# A nanobody against an Lrp/AsnC family regulator

The target was an Lrp/AsnC family transcriptional regulator from Thalassovita.

Target sequence: MTTCVFVQIRCKPGTTYRVAEDITLREIHSELYSTSGDYDLLMKLYIPSDQDVGKFINDHLLDIPGIERSLTTLTFKAF

Starting nanobody, numbered sequentially along the chain: DVQLVESGGGLVQPGGSLRLSCAASESISGILSMAWYRQGPGEQRELVAVIFITGRISYADSVKGRFTISRDNAKNMVYLLMSNLRPEDTAVYYCNRGRGAPWGQGTQVTVSS

Backbone model:
Amino acid sequence: MTTCVFVQIRCKPGTTYRVAEDITLREIHSELYSTSGDYDLLMKLYIPSDQDVGKFINDHLLDIPGIERSLTTLTFKAF
Amino acid sequence: DVQLVESGGGLVQPGGSLRLSCAASESISGILSMAWYRQGPGEQRELVAVIFITGRISYADSVKGRFTISRDNAKNMVYLLMSNLRPEDTAVYYCNRGRGAPWGQGTQVTVSS
Repeated sequence: MTTCVFVQIRCKPGTTYRVAEDITLREIHSELYSTSGDYDLLMKLYIPSDQDVGKFINDHLLDIPGIERSLTTLTFKAF
Repeated sequence: DVQLVESGGGLVQPGGSLRLSCAASESISGILSMAWYRQGPGEQRELVAVIFITGRISYADSVKGRFTISRDNAKNMVYLLMSNLRPEDTAVYYCNRGRGAPWGQGTQVTVSS
């Protein structure tokens, strides 16, 4: 069983494509988009339900060079 | 949706070469990444090679130095040149753009001694 999670990612100026490439190489996302507004990327991923979501994001995403901040949105039910 | 059709697979002896082709139904010039994956019998699908819109390329360790990915945006084609093939390279090979895009039929590569 997995939990669907969305992560909005703000990147340092000029690094958005490189961050997106590094996410792609880690193969952790199911979908990845560039976005307008305060954040630069929107990532959708599925995390095994027996794992700590915060630790998973920290271990697999936040060490990528160029990420300034992120916002994780947990989901509970798909309609 | 961009439709992708793989071709070029076949039966080859160890040490042989093949060039796989991926034909796209529409322009690929704006797509962040185009990639080849493979799935062997009873295995999970794995990333083999990726070429990014920036020109950056990455290969799985198991194929570095033997496989070459390239793209031709004018022809909407992505290629995988496979050299020095080994039995463990036997798999169905798939081309995909990511973003949850559907998988094509793939092309079978069989390396048999």

All structures and outcomes here came from a prediction model, and real binding may differ.

## CDR1, CDR2 and the target's helix

The first round paired L32G with T54Q. The binder's Leu32, in CDR1, rested against the target's Ala20, while Thr54, in CDR2, lay on Tyr17 and hydrogen-bonded to Glu21. With these substitutions, predicted affinity fell sharply. The model could not place the variant reliably. Either removing a hydrophobic side chain or lengthening a polar one could have been responsible.

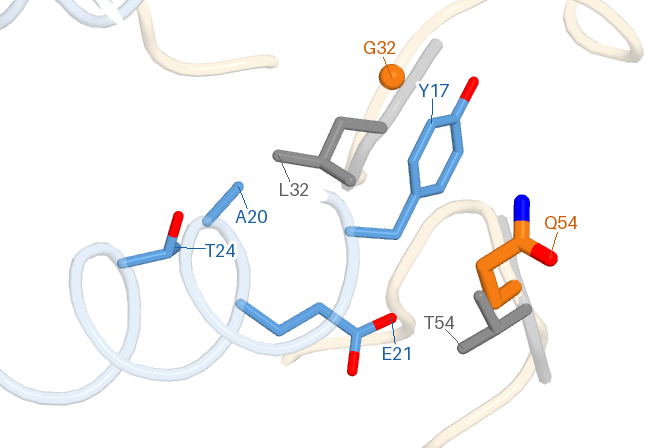
L32G and T54Q overlaid on the parent's pose, with old side chains in gray, new ones in orange and the target's Tyr17, Ala20, Glu21 and Thr24 in blue. Only one of the repeated predictions is pictured each time, with dashes for its possible hydrogen bonds; the discussion ignores those that don't recur across predictions.

Next came T54V alone, at the same threonine beside the target's Tyr17 and Glu21. With T54V, modelled binding weakened, and the pose was uncertain. Valine has nearly threonine's shape but no hydroxyl, which suggested that the hydrogen bond to Glu21 mattered.

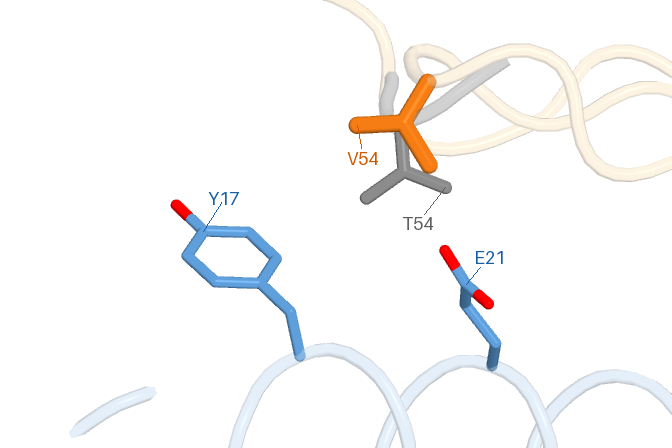
T54V beside the target's Tyr17 and Glu21.

Round three combined F52R and S58T in CDR2. The Phe52 ring covered the target's Glu21, Thr24 and Leu25, and Ser58 also met Leu25. Binding under this pair was predicted to be badly impaired. No dependable pose emerged. Arginine may have been a poor replacement for a ring on this partly nonpolar patch, though S58T could also have contributed.

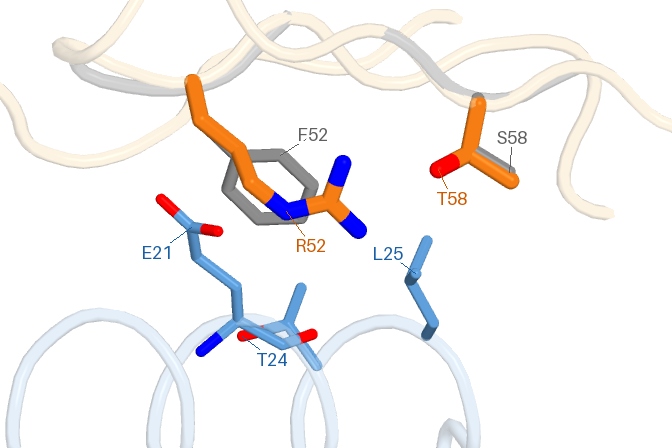
F52R and S58T overlaid on the parent's pose, near the target's Glu21, Thr24 and Leu25.

## Charged and small residues across the loops

R56I and R99I followed. Arg56, in CDR2, formed salt bridges with the target's Glu21 and Asp22 and lay against Glu21 and the like-charged Arg18. Arg99, in CDR3, only grazed the target's Ser30, Leu32 and Tyr33. When introduced together, the isoleucines greatly reduced predicted binding. The pose was unresolved. Losing Arg56's salt bridges was a plausible cause, but the two effects could not be separated.

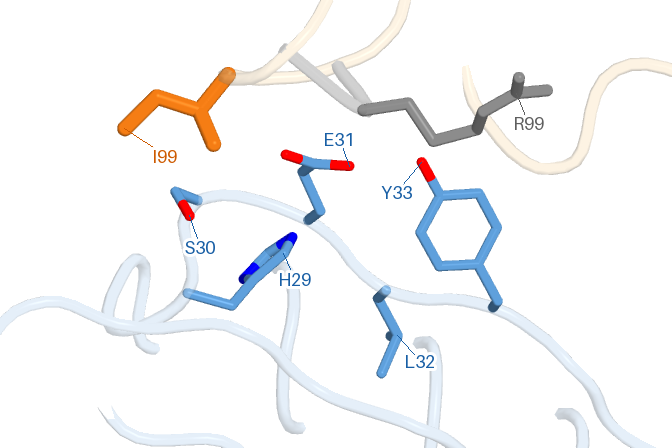
R99I overlaid on the parent's pose, near the target's His29 through Tyr33.

Round five tested S33D, at a CDR1 serine that just brushed the target's Thr24. All told, the variant was expected to bind far more weakly, and it had no reliable placement. So faint a contact hardly explained this, although an added negative charge may have been unwelcome on a target face bearing Glu21, Asp22 and Glu27.

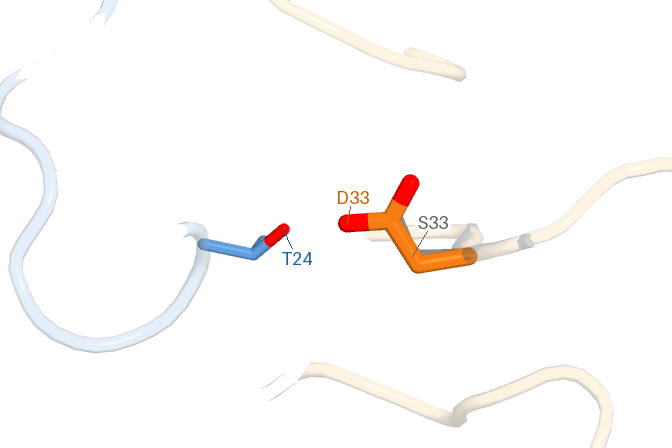
S33D overlaid on the parent's pose, near the target's Thr24.

G100Q added a side chain in CDR3, where Gly100 made only glancing contact with the target's Ser30. Through this substitution, computed affinity held about steady. Gln100 found no lasting partner on the target, so it apparently had little to offer, and the parent sequence was kept.

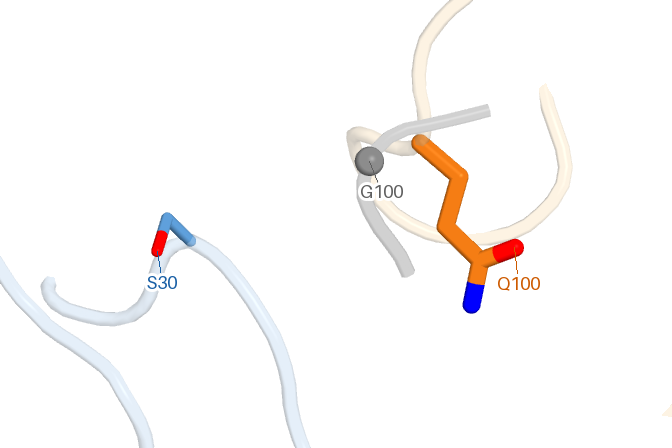
G100Q near the target's Ser30.

Round seven joined R56E with G100S, changing both the arginine that bridged the target's Glu21 and Asp22 and the glycine near Ser30. With these two, modelled binding weakened severely. The model settled on no trustworthy pose. A glutamate facing two carboxylates would be expected to repel them, making it the likelier cause, though G100S was not tested alone.

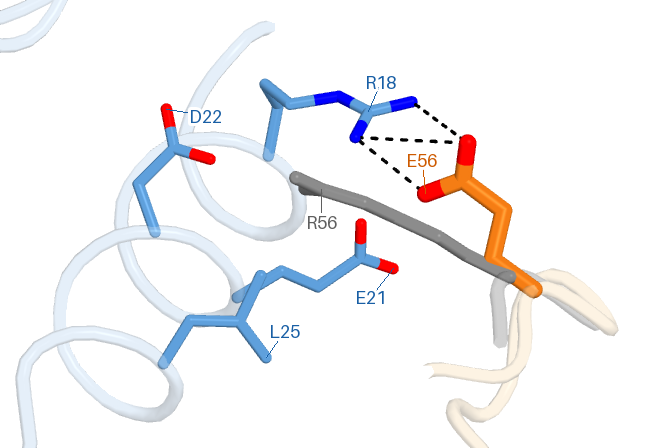
R56E among the target's Arg18, Glu21, Asp22 and Leu25.

R56Y then changed that salt-bridging arginine by itself. Predicted binding under R56Y was heavily impaired, and the pose was again in doubt. Tyrosine offers bulk and a hydrogen-bonding group but no positive charge, so the result pointed to charge pairing with the target's Glu21 and Asp22 as important.

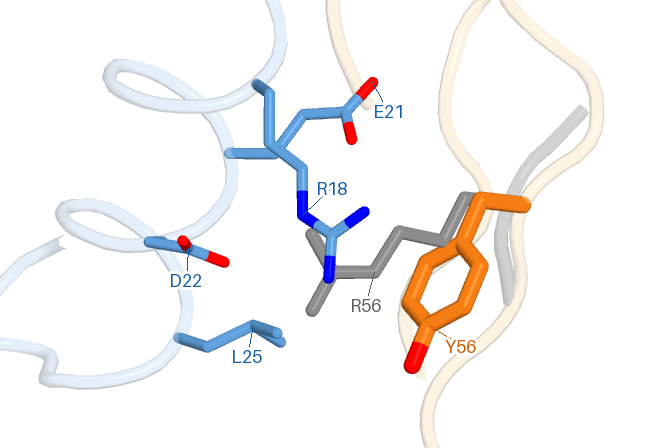
R56Y overlaid on the parent's pose, among the target's Arg18, Glu21, Asp22 and Leu25.

## The surface around Tyr17 and Glu21

Round nine put S33D together with T54W. Ser33 had skimmed the target's Thr24, and Thr54 had touched Tyr17 and Glu21. When introduced into the binder, the pair impaired predicted binding. The drop was smaller than for S33D alone, but with neither variant placed reliably, that was weak evidence of any benefit from tryptophan.

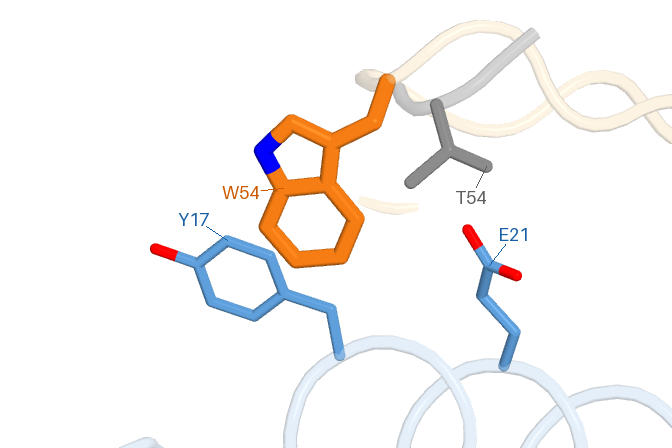
T54W beside the target's Tyr17 and Glu21.

The parent sequence, still the starting design, next received T54S and G100N. These altered the threonine on the target's Tyr17 and Glu21 and the glycine at the edge of Ser30. All told, this variant was predicted to bind more strongly, and it became the parent sequence.

Ser54 gave up the Tyr17 contact but kept the hydrogen bond to Glu21, which valine could not have made. Asn100 settled against Ser30, while the binder's Arg56 stopped packing on Glu21. A retained hydroxyl and a firmer CDR3 contact offered a reasonable explanation, though neither substitution could be credited alone.

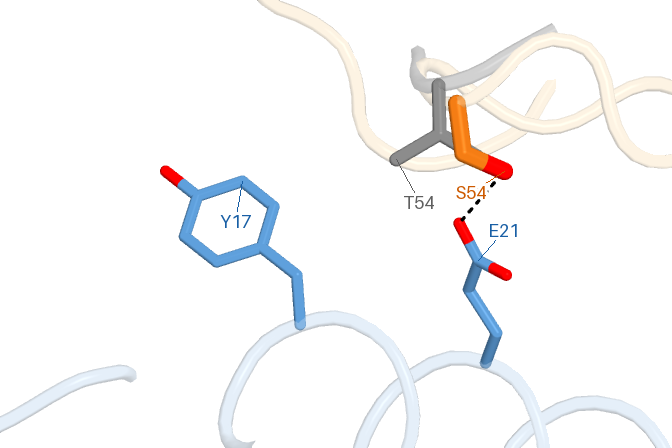
T54S beside the target's Tyr17 and Glu21.

L32W enlarged the CDR1 leucine that rested on the target's Ala20. Through this single substitution, computed affinity rose greatly, and it was carried forward.

Trp32 spread across the target's Tyr17, Ala20 and Glu21 and hydrogen-bonded to Thr24. Elsewhere on the binder, framework Tyr37 gained packing and a hydrogen bond with Glu27, Val50 reached Leu25, and Ile53 left Tyr17. Alanine's small side chain probably left room on the helix for a broad indole ring, whose NH can also donate a hydrogen bond.

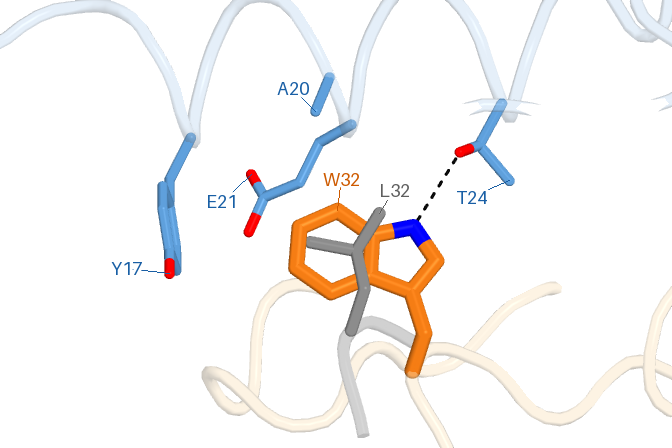
L32W against the target's Tyr17, Ala20, Glu21 and Thr24.

## Around Leu25 and the neighboring acidic residues

Round twelve brought M34L and V50T. Met34, in CDR1, had no persistent target contact, and Val50, in CDR2, touched the target's Leu25. With this pair, modelled binding improved, and both joined the parent sequence. Thr50 still met Leu25 and Leu34 still had no steady partner, so the contacts did not explain the gain.

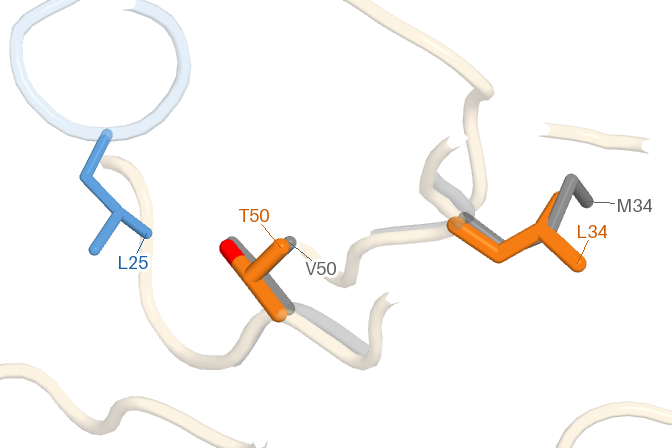
V50T and M34L, shown with the target's Leu25.

W32L and T50L came next. Trp32 had spanned the target's Tyr17, Ala20, Glu21 and Thr24, and Thr50 had sat against Leu25. Binding under these substitutions was expected to be much poorer.

The binder's Leu32 reached only Ala20 and Glu21, and Leu50 left Leu25 and merely brushed Thr24. Framework Tyr37 and Leu47 both lost their hold on Glu27. Undoing L32W probably accounted for much of the loss, though the longer side chain at 50 may have added to it.

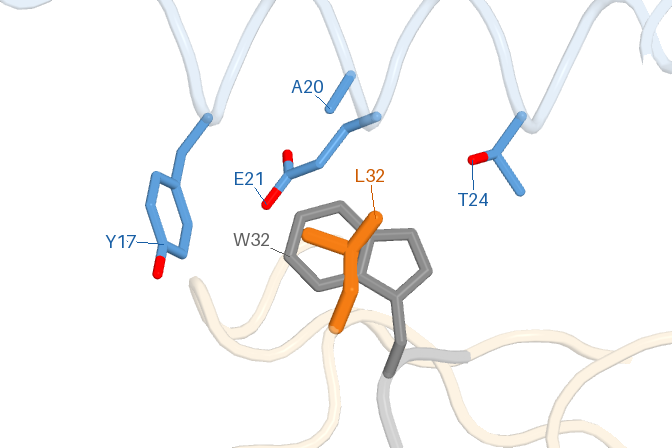
W32L against the target's Tyr17, Ala20, Glu21 and Thr24.

R56K kept the charge at a position where arginine now lay against the target's Arg18 and Glu21 and bridged both Glu21 and Asp22. When introduced, it lowered predicted binding. Lys56 retained only the salt bridge to Glu21. Charge alone therefore seemed insufficient: arginine's broad guanidinium group could apparently engage two carboxylates where lysine's amine managed one.

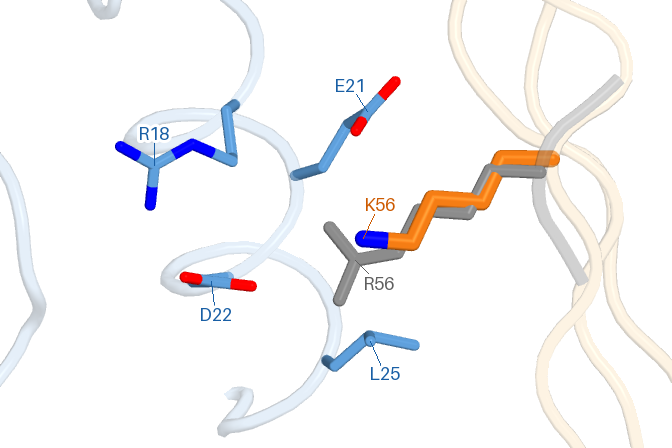
R56K among the target's Arg18, Glu21, Asp22 and Leu25.

Round fifteen combined F52L and S54R. Phe52 covered the target's Glu21, Thr24 and Leu25, and Ser54 hydrogen-bonded to Glu21. All told, the variant was computed to bind more weakly.

Leu52 touched the same three residues, while Arg54 lay on Tyr17 and formed a salt bridge with Glu21. The binder's Trp32 gained packing on Thr24, and Asn100 traded a hydrogen bond to the His29 backbone for one to Ser30. These contacts did not account for the decline. Leucine may have covered the patch less fully, or a long side chain may have fitted poorly at 54.

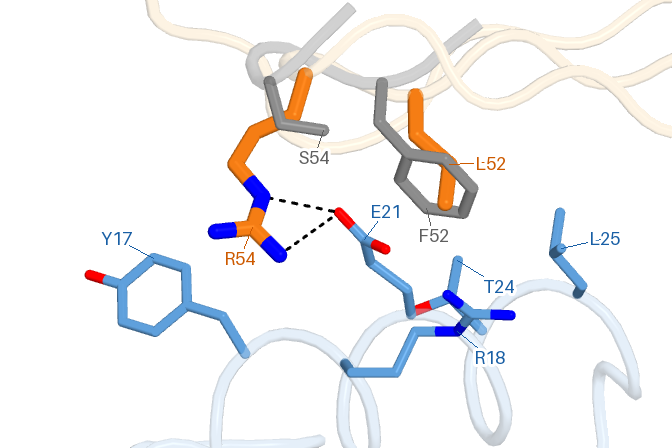
F52L and S54R near the target's Tyr17, Arg18, Glu21, Thr24 and Leu25.

F52W enlarged that same ring over the target's Glu21, Thr24 and Leu25. With this substitution, predicted affinity fell steeply. Trp52 kept all three partners, but the binder's Leu47 came away from Glu27 and Thr50 from Leu25. The extra bulk may have propped the surfaces apart at the expense of neighboring contacts.

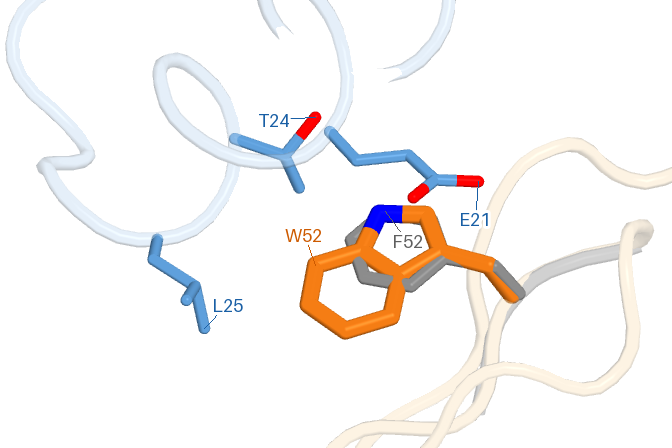
F52W against the target's Glu21, Thr24 and Leu25.

## What this target wants from a binder

The best design overall came from round twelve and carried L32W, M34L, V50T, T54S and G100N. It was predicted to bind far better than the starting nanobody, with a confidently modelled interface.

Final sequence: DVQLVESGGGLVQPGGSLRLSCAASESISGIWSLAWYRQGPGEQRELVATIFISGRISYADSVKGRFTISRDNAKNMVYLLMSNLRPEDTAVYYCNRGRNAPWGQGTQVTVSS

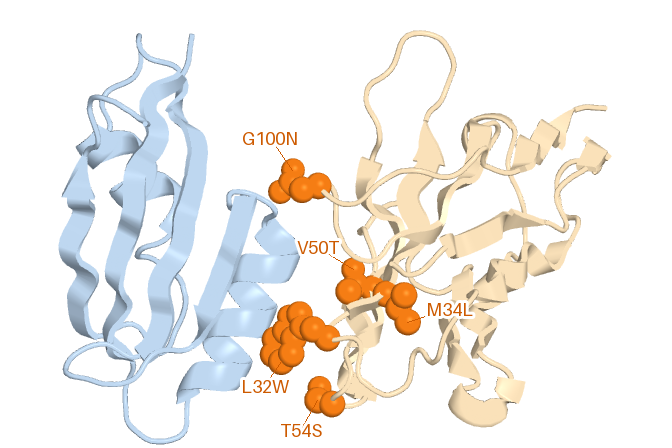
The final complex, with the target in pale blue, the binder in pale orange and the side chains that differ from the start as orange spheres.

The predictions favored two aromatic residues on the target's helix: tryptophan at binder position 32, over Tyr17, Ala20 and Glu21 with a hydrogen bond to Thr24, and phenylalanine at 52, over Glu21, Thr24 and Leu25. They also favored arginine at 56, bridging Glu21 and Asp22, and a small hydroxyl-bearing residue at 54 to hydrogen-bond with Glu21.

Around this core, the binder's compact Thr50 and Ser58 met the target's Leu25. Framework Tyr37 and Leu47 held Glu27, joined in the final model by a salt bridge from Arg99, and Asn100 hydrogen-bonded to the backbone at His29 and Ser30. These supporting residues were not tested singly in their final form.

The predictions argued against replacing Arg56, even with lysine, and against aspartate at 33, valine at 54 or tryptophan at 52. Variants that shrank position 32 or replaced Phe52 with leucine or arginine also fared worse, though each carried a second substitution. Extra bulk appeared useful where the target left room for it, as beside Ala20, and costly where it displaced neighboring contacts.